# Side-chain substitutions in a minibinder against a DUF5405 domain-containing protein

Target, a DUF5405 domain-containing protein or one domain of it: MIDMKIGQYHLTSDKYEVKVNRMSLDSQGNPVTSYDEKSGINRLLETPLAHCKNVEDALHWLRGYLIRTGSERITTMDQLARESREIERQFDTYIKERVPEGL

Starting binder, 91 residues: NIEEDMKLFFSALEKIAGKIPGSLLAGFAYAKIVFAKILKGKIKNKKLAIKDLKEDRNEYKEMKKVVKDKNEKKAISILIRIYSKAINYLQ

Here is the predicted structure of the unmutated complex.
Amino acid sequence: MIDMKIGQYHLTSDKYEVKVNRMSLDSQGNPVTSYDEKSGINRLLETPLAHCKNVEDALHWLRGYLIRTGSERITTMDQLARESREIERQFDTYIKERVPEGL
Amino acid sequence: NIEEDMKLFFSALEKIAGKIPGSLLAGFAYAKIVFAKILKGKIKNKKLAIKDLKEDRNEYKEMKKVVKDKNEKKAISILIRIYSKAINYLQ
């Protein structure tokens, strides 16, 4: 199961696909949640942007999307630093699970 | 040795990851997956893979011409080198 955040974008997975989602952010740049009546829990308020067959296709899609739109324009350096380290951790975990040797 | 060279390139990207935008972070994450697959011999169609890598590398070359931030330029340069090494390895 993939749960990876890159800036305001959120990669999630199920057994069929990897989705690229855009999280809604409040005025302070924090993710917004909404109450999901069916599950009884708060969930991220986010918009699906793409449906991909695997994580590498999702990352490649997101890369291209952000290049074309220039969307990563408004982020503090501290926020980018925190997100980069978290992405690296989640990514290293994903690689270890799918490529058990090498690297 | 390609594996050691790639480790150095990825380490250099990691040091500046907090100073680059999400497009280059997504490209960084993608490059790590693709290079891992190449080293494990999991590329089914080498000719298509080389074509796709060259297209991405050309995009970075064009980006480098217009990007003004020094950390973004450095990240793009490192990504171009990673792609070039991967292309040469597959050829």
């Amino acid at each position: 199961m993939i749960d990876m955040k890159i800036g305001q974008y959120h990669l999630t997975s199920d057994k069929y696909e990897v989705k690229v989602n855009r999280m809604s952010l409040d005025s302070q740049g924090n993710p917004v949640t909404s109450y999901d009546e069916k599950s009884g829990i708060n969930r991220l308020l986010e918009t699906p942007l793409a449906h991909c067959k695997n994580v590498e296709d999702a990352l490649h899609w997101l890369r291209g999307y952000l290049i074309r739109t220039g969307s990563e324009r408004i982020t503090t350096m501290d926020q980018l630093a925190r997100e980069s380290r978290e992405i690296e951790r989640q990514f290293d975990t994903y690689i270890k699970e799918r490529v058990p040797e090498g690297l | 040795n390609i594996e050691e060279d790639m480790k150095l390139f990825f380490s250099a990207l990691e040091k500046i990851a907090g100073k680059i935008p999400g497009s280059l972070l997504a490209g960084f994450a993608y490059a790590k997956i693709v290079f891992a697959k190449i080293l494990k011999g999991k590329i089914k169609n080498k000719k298509l893979a080389i074509k796709d890598l060259k297209e991405d590398r050309n995009e970075y070359k064009e980006m480098k011409k217009v990007v003004k931030d020094k950390n973004e330029k450095k990240a793009i340069s490192i990504l171009i080198r990673i792609y070039s090494k991967a292309i040469n390895y597959l050829q």

The binder's second helix lies along a largely helical site on the target. Binder S23, A26, A29, Y30 and I33 cover a hydrophobic surface that includes target L59, L66 and F91. The binder's third helix meets target H60 and R63, and its short strand lies by target M77.

All structures and changes in binding described here come from computation, and none has been measured. Each mutant carries substitutions in the binder and is compared with the reference, the best design up to that point.

## The second and third helices

L25Q+K32N is predicted to impair binding. In the second helix, binder K32 forms salt bridges with target E88 and D92, while binder L25 grazes target I6 and L80. The mutant cannot be placed reliably on the target, so the lost charge and the added polarity are only possible causes.

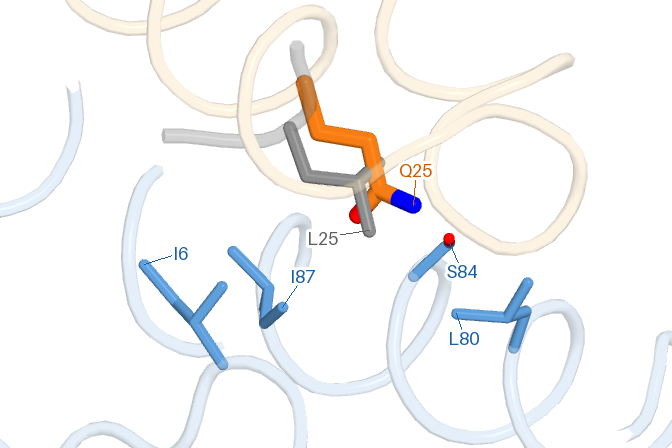
L25Q laid onto the reference pose, with the old side chain gray, the new one orange, and target I6, L80, S84 and I87 blue. In every panel, a dashed line is a polar contact in that particular model; the text follows the consensus of the predictions, so the two can differ.

With G22L+D52R, predicted affinity rises, and both substitutions enter the reference. Glycine at the start of the second helix offers little contact, whereas leucine nestles against target G7, Y9, L66 and I74, its backbone hydrogen-bonding to that of target E72. In the third helix, arginine replaces an unengaged aspartate, pairs with target D57 and leans on target H60. The pose shifts, and either hydrophobic burial or charge pairing could supply the gain.

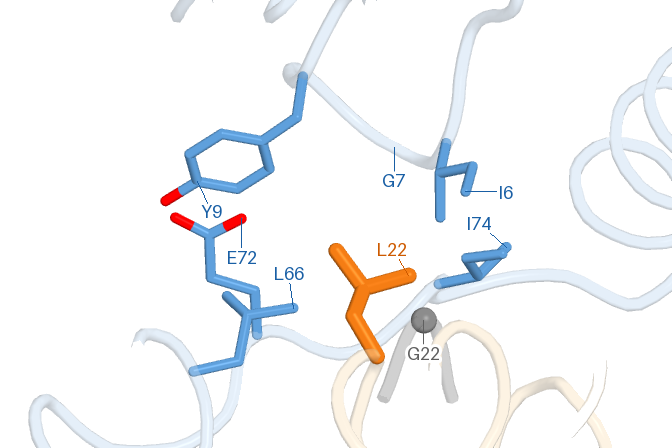
G22L among target I6, G7, Y9, L66, E72 and I74.

R52E+E72I is a poorer predicted binder. Glutamate at binder position 52 loses the contacts with target D57 and H60, as expected of an acid facing an acid. Binder E72, in the fourth helix, gives up its salt bridge to target R73, and the pose moves. Either lost ion pair may matter.

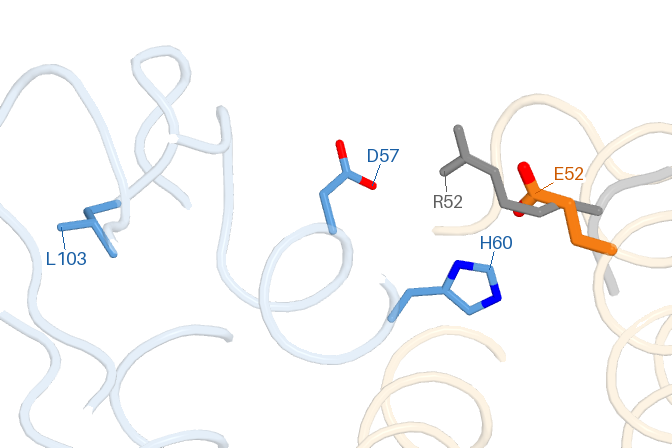
R52E with target D57, H60 and L103.

Predicted binding is greatly reduced by I33A+D56L. Binder I33 rests against target E56, L59 and F91, while binder D56, in the third helix, bonds to target H60 and R63. No dependable complex emerges, but alanine would cover less surface, and leucine cannot make those polar bonds.

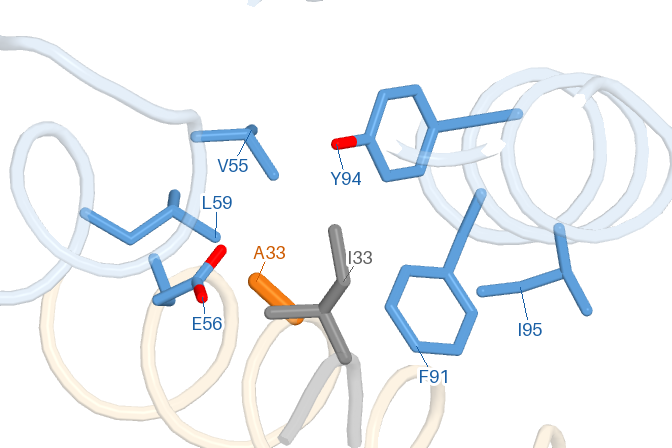
I33A laid onto the reference pose, near target V55, E56, L59 and F91.

F10Y+E59W also makes predicted affinity fall steeply. Binder F10, in the first helix, touches target S84, and binder E59, in the third, pairs with target R63. The mutant's placement is uncertain. Tryptophan removes a charge partner for that arginine, and the tyrosine hydroxyl may be hard to accommodate.

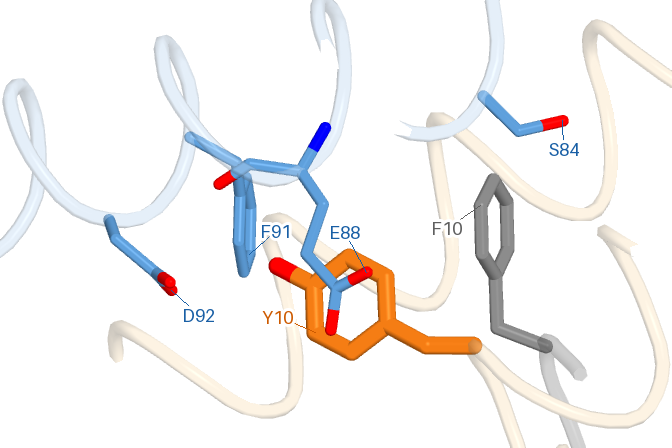
F10Y laid onto the reference pose, near target S84, E88, F91 and D92.

D56W+E72Q is a far poorer predicted binder. The two binder acids it removes form salt bridges with target R63 and R73, respectively. No convincing binding mode is found, although a bulky indole seems a poor match for the polar site between target H60 and R63.

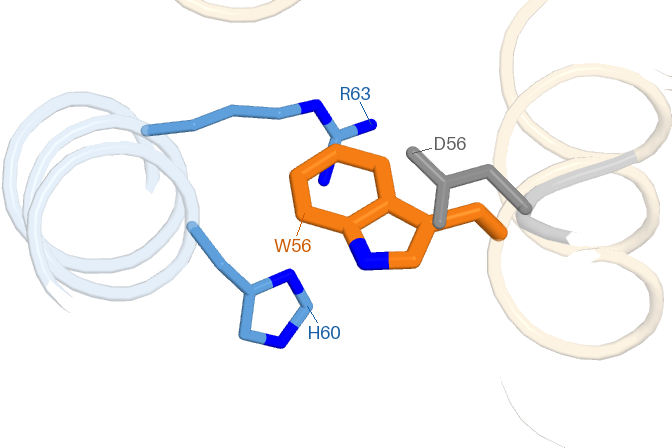
D56W beside target H60 and R63.

K44R+D56N is predicted to improve binding and becomes the reference. Binder N56 gives up a salt bridge but hydrogen-bonds to both target H60 and R63. Unlike leucine or tryptophan, asparagine keeps the size and polarity of aspartate, which may be why it is accepted. In a binder loop, R44 only brushes target G102, where lysine paired with target E101. These local changes do not clearly explain the gain, though binder L13 and K19 pick up contacts elsewhere.

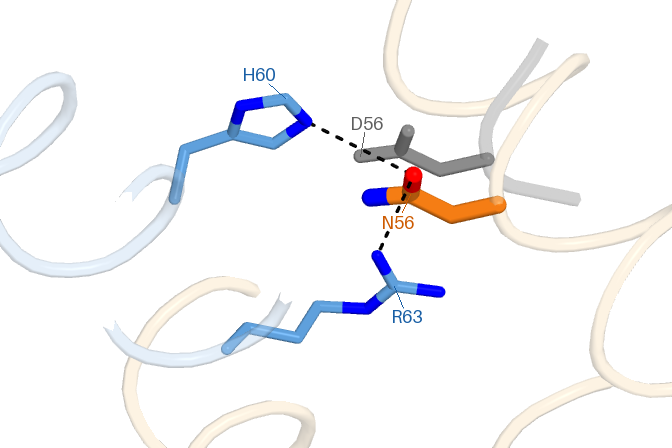
D56N beside target H60 and R63.

## The central face and its neighbours

Predicted affinity falls sharply with E14G+S23Q. Binder E14, in the first helix, hardly reaches target M77, but binder S23 sits against target L66 and I67 and has a backbone hydrogen bond with target S71. The mutant has no well-defined pose. Glutamine may crowd this close approach, and glycine may loosen the first helix.

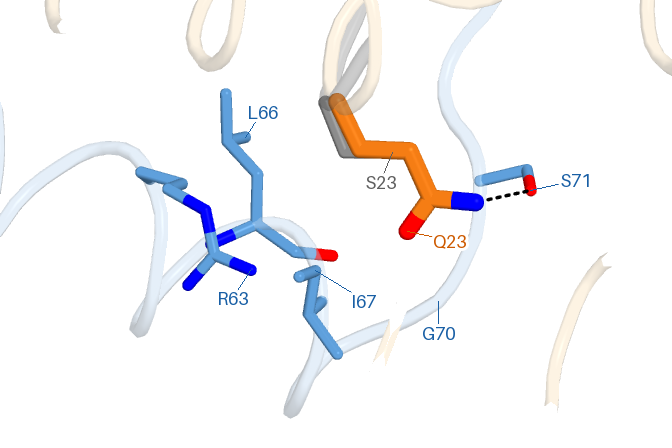
S23Q with target R63, L66, I67, G70 and S71.

Y30I+N56V is predicted to impair binding severely. The ring of binder Y30 spans target E56, L59 and H60, next to the hydrogen bonds of binder N56. The new contacts cannot be assigned, but isoleucine lacks that broad face and valine lacks the amide. Both are also beta-branched, a shape that helices tend to disfavor.

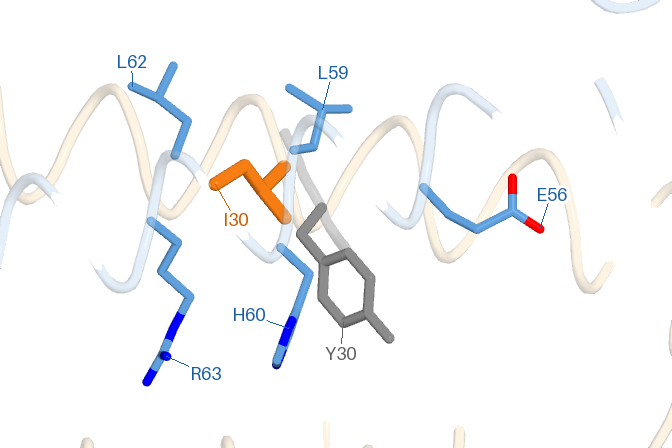
Y30I laid onto the reference pose, near target E56, L59, H60 and R63.

For L25M+A29M, predicted binding is reduced. Binder position 25 trades target I6 and E83 for target I74, while binder M29 reaches only target L59 and I87, which alanine already touches. Binder K19 also slips off target I74 and T75. The flexible methionines seem to rearrange the packing without improving it.

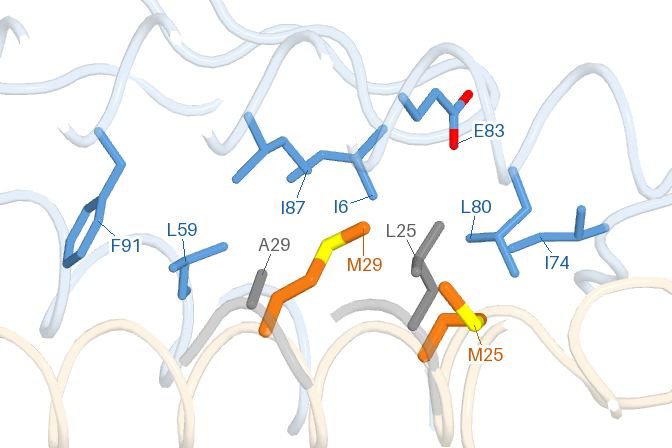
L25M and A29M among target I6, L59, I74, E83 and I87.

A29L+A49K is a better predicted binder, and both substitutions are carried forward. Binder L29 keeps target L59 and I87 and adds target I6 and S84, apparently filling space that alanine leaves open. In the third helix, binder K49 forms a salt bridge with target E56, where alanine had no lasting contact. Either change could outweigh the few contacts lost elsewhere.

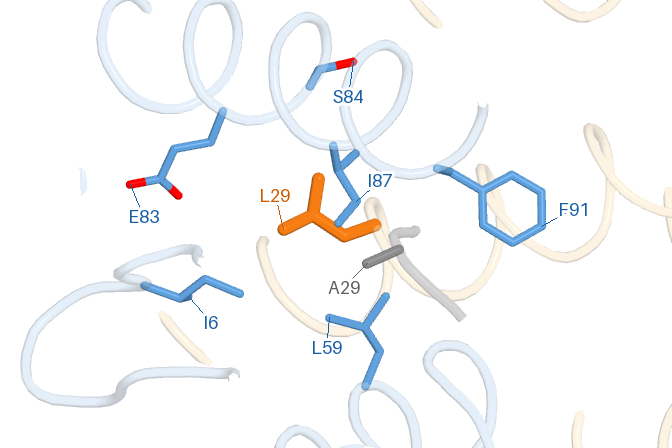
A29L among target I6, L59, S84 and I87.

L22W+L29F brings a large fall in predicted affinity. Binder W22 spreads onto target E72, I74 and E83 but leaves target Y9, and its backbone hydrogen bond moves from target R73 to E72. Binder F29 exchanges target I6 and S84 for E88 and F91. The rings find new partners, yet one or both probably fit less well than leucine.

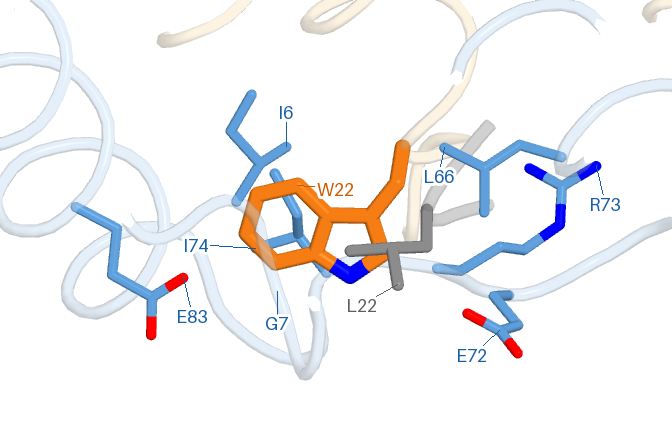
L22W with target I6, G7, L66, E72, R73 and I74.

With E14A+L29F, predicted binding is again much reduced. Binder position 14 loses target A81, while binder F29 keeps target I6, L59 and I87 but loses S84. Such modest changes hardly explain so large an effect. Two poor results sharing L29F suggest that the ring is too bulky here, although neither isolates it.

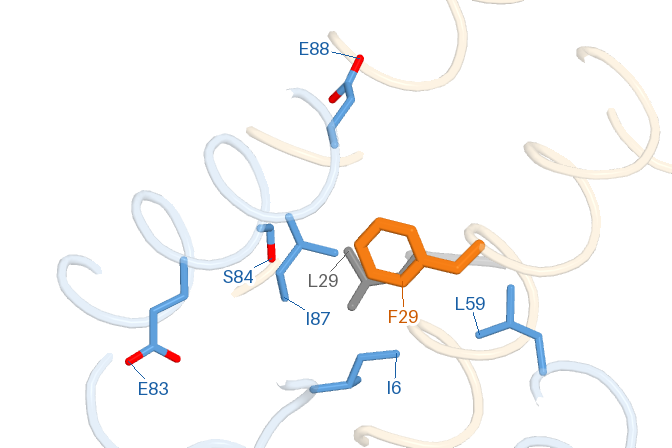
L29F among target I6, L59, S84, I87 and E88.

L22K+A26N is predicted to impair binding strongly. Binder L22 occupies the patch around target I6, Y9 and L66, and binder A26 lies against target R63. The mutant's position on the target is unresolved. Plausibly, lysine brings a charge into a nonpolar patch, and asparagine needs more room than is available.

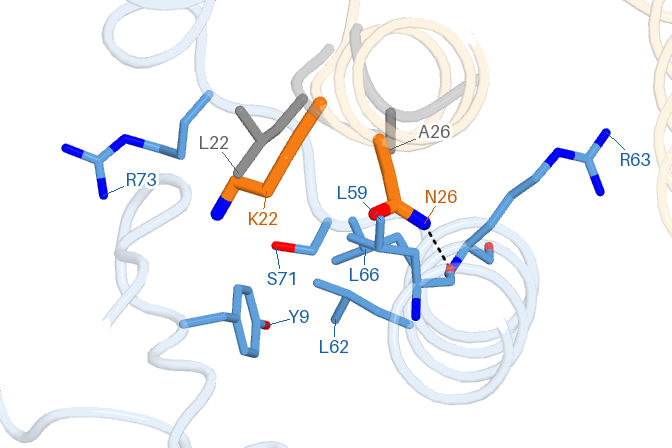
L22K and A26N with target Y9, L62, R63, L66 and R73.

## The flanks and the helical face

Predicted affinity falls with A36G+R44Y. Glycine removes the methyl group through which binder A36 meets target F91, and it may weaken the second helix. In the loop, binder Y44 settles against target G102 in place of arginine's faint contact with target E101. The pair does not show which change is costly.

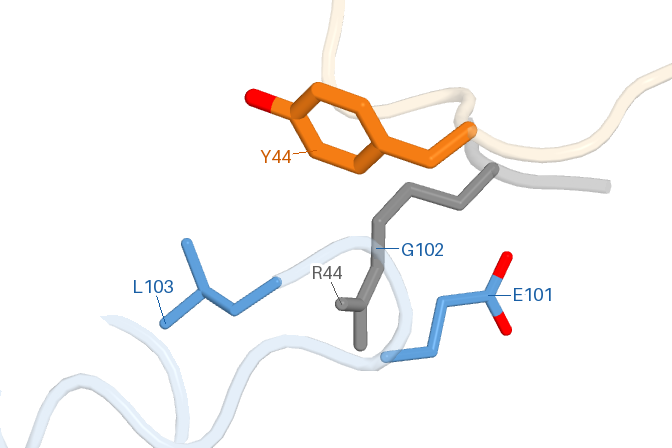
R44Y beside target E101, G102 and L103.

K19W+I33H gives a much poorer predicted binder. In the binder's strand, K19 runs along target I74, T75 and T76, whereas tryptophan reaches only target R73. Histidine at binder position 33 loses target L59 and I87, and the whole binder shifts. Like the earlier alanine mutant, this suggests that position 33 needs a sizeable aliphatic side chain.

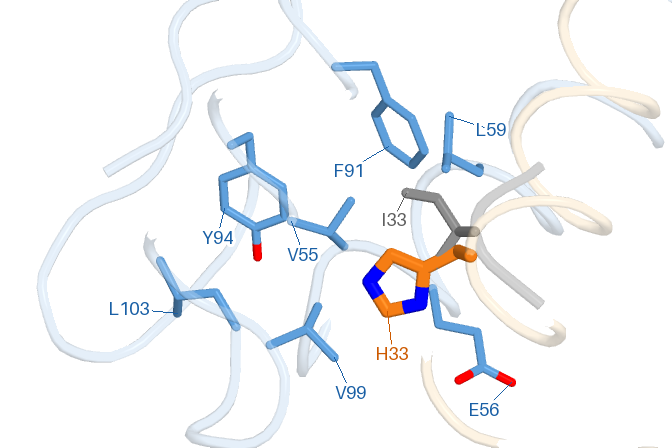
I33H with target V55, E56, L59 and F91, the old binder laid onto the new pose.

V34I+R44K reduces predicted binding. Binder position 34, in the second helix, touches target E56 with either side chain, and restoring lysine at binder position 44 loses only a marginal contact with target E101. The contacts do not account for this result.

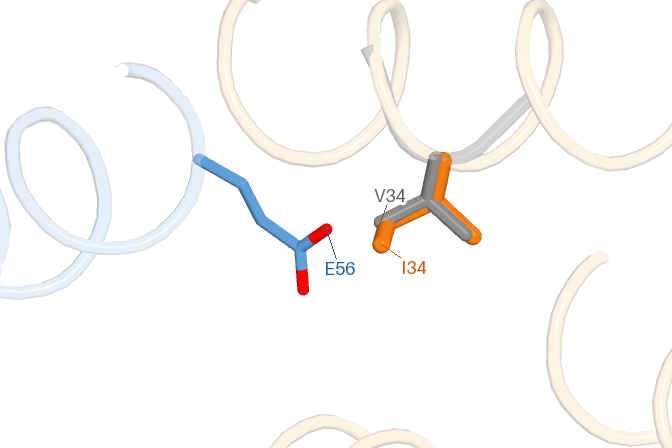
V34I beside target E56, the old binder laid onto the new pose.

E14K+E59D is predicted to impair binding. Binder K14 leaves target A81 and merely skims target M77. Binder D59 retains the salt bridge to target R63, but neighbouring binder Y60 loses its hydrogen bond to that arginine. The shorter acid may hold the arginine less favorably, though the charge reversal in the first helix could also contribute.

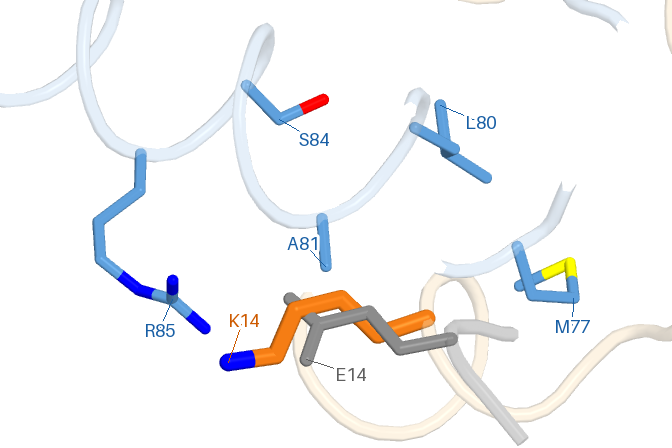
E14K with target M77, L80, A81, S84 and R85.

For Y30R+Y60M, predicted affinity falls far below that of the reference. Binder Y30 covers target E56, L59 and H60, and binder Y60 both supports and hydrogen-bonds to target R63. No trustworthy arrangement is obtained for the mutant. Methionine lacks the hydroxyl, and arginine would put a charge beside the nonpolar target L59.

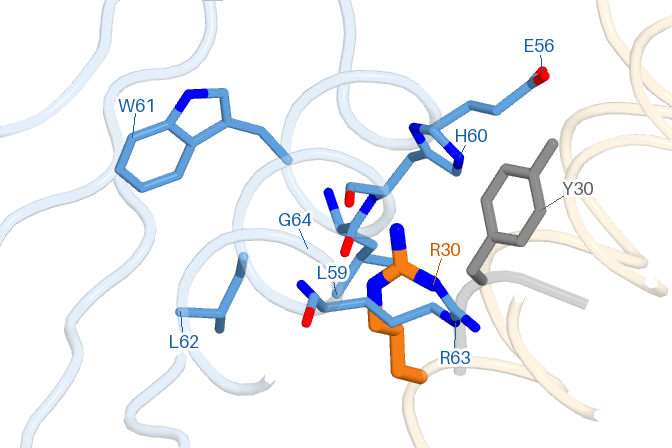
Y30R laid onto the reference pose, near target E56, L59, H60 and R63.

## The whole interface

The best design carries G22L+A29L+K44R+A49K+D52R+D56N. It is a far better predicted binder than the start, and its interface is modelled with confidence.

Final binder: NIEEDMKLFFSALEKIAGKIPLSLLAGFLYAKIVFAKILKGKIRNKKLKIKRLKENRNEYKEMKKVVKDKNEKKAISILIRIYSKAINYLQ

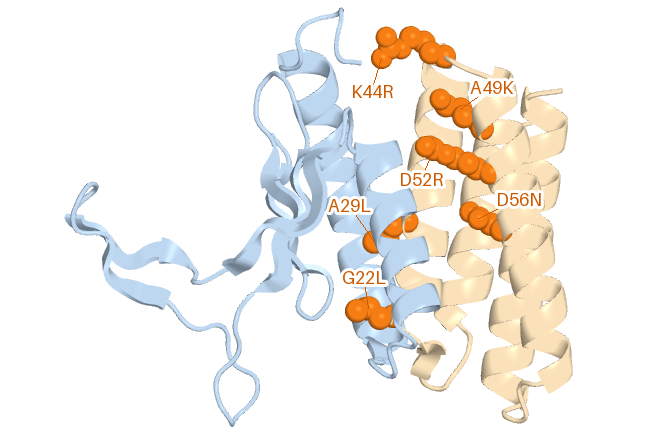
The final complex, with the target pale blue, the binder pale orange and the side chains that differ from the start as orange spheres.

Because substitutions come in pairs, preferences at single positions remain inferences. The predictions favor an aliphatic ridge along the binder's second helix: L22 against target I6, Y9 and L66, and binder L29 and I33 against target L59 and I87. They also favor keeping binder Y30 aromatic, S23, A26 and A36 small, and K19 lying along the target's strand.

Around this core, the predictions favor complementary polar groups. Binder K32, K49 and R52 meet target E88, E56 and D57, respectively, while binder N56, E59 and Y60 surround target R63. Binder R44 is retained, though its contacts offer no clear reason.

The changes to avoid in the binder, on these predictions, are large rings at positions 22 and 29, charged or polar residues in the hydrophobic core, nonpolar residues at 56, an acid at 52, and glycine within the helices.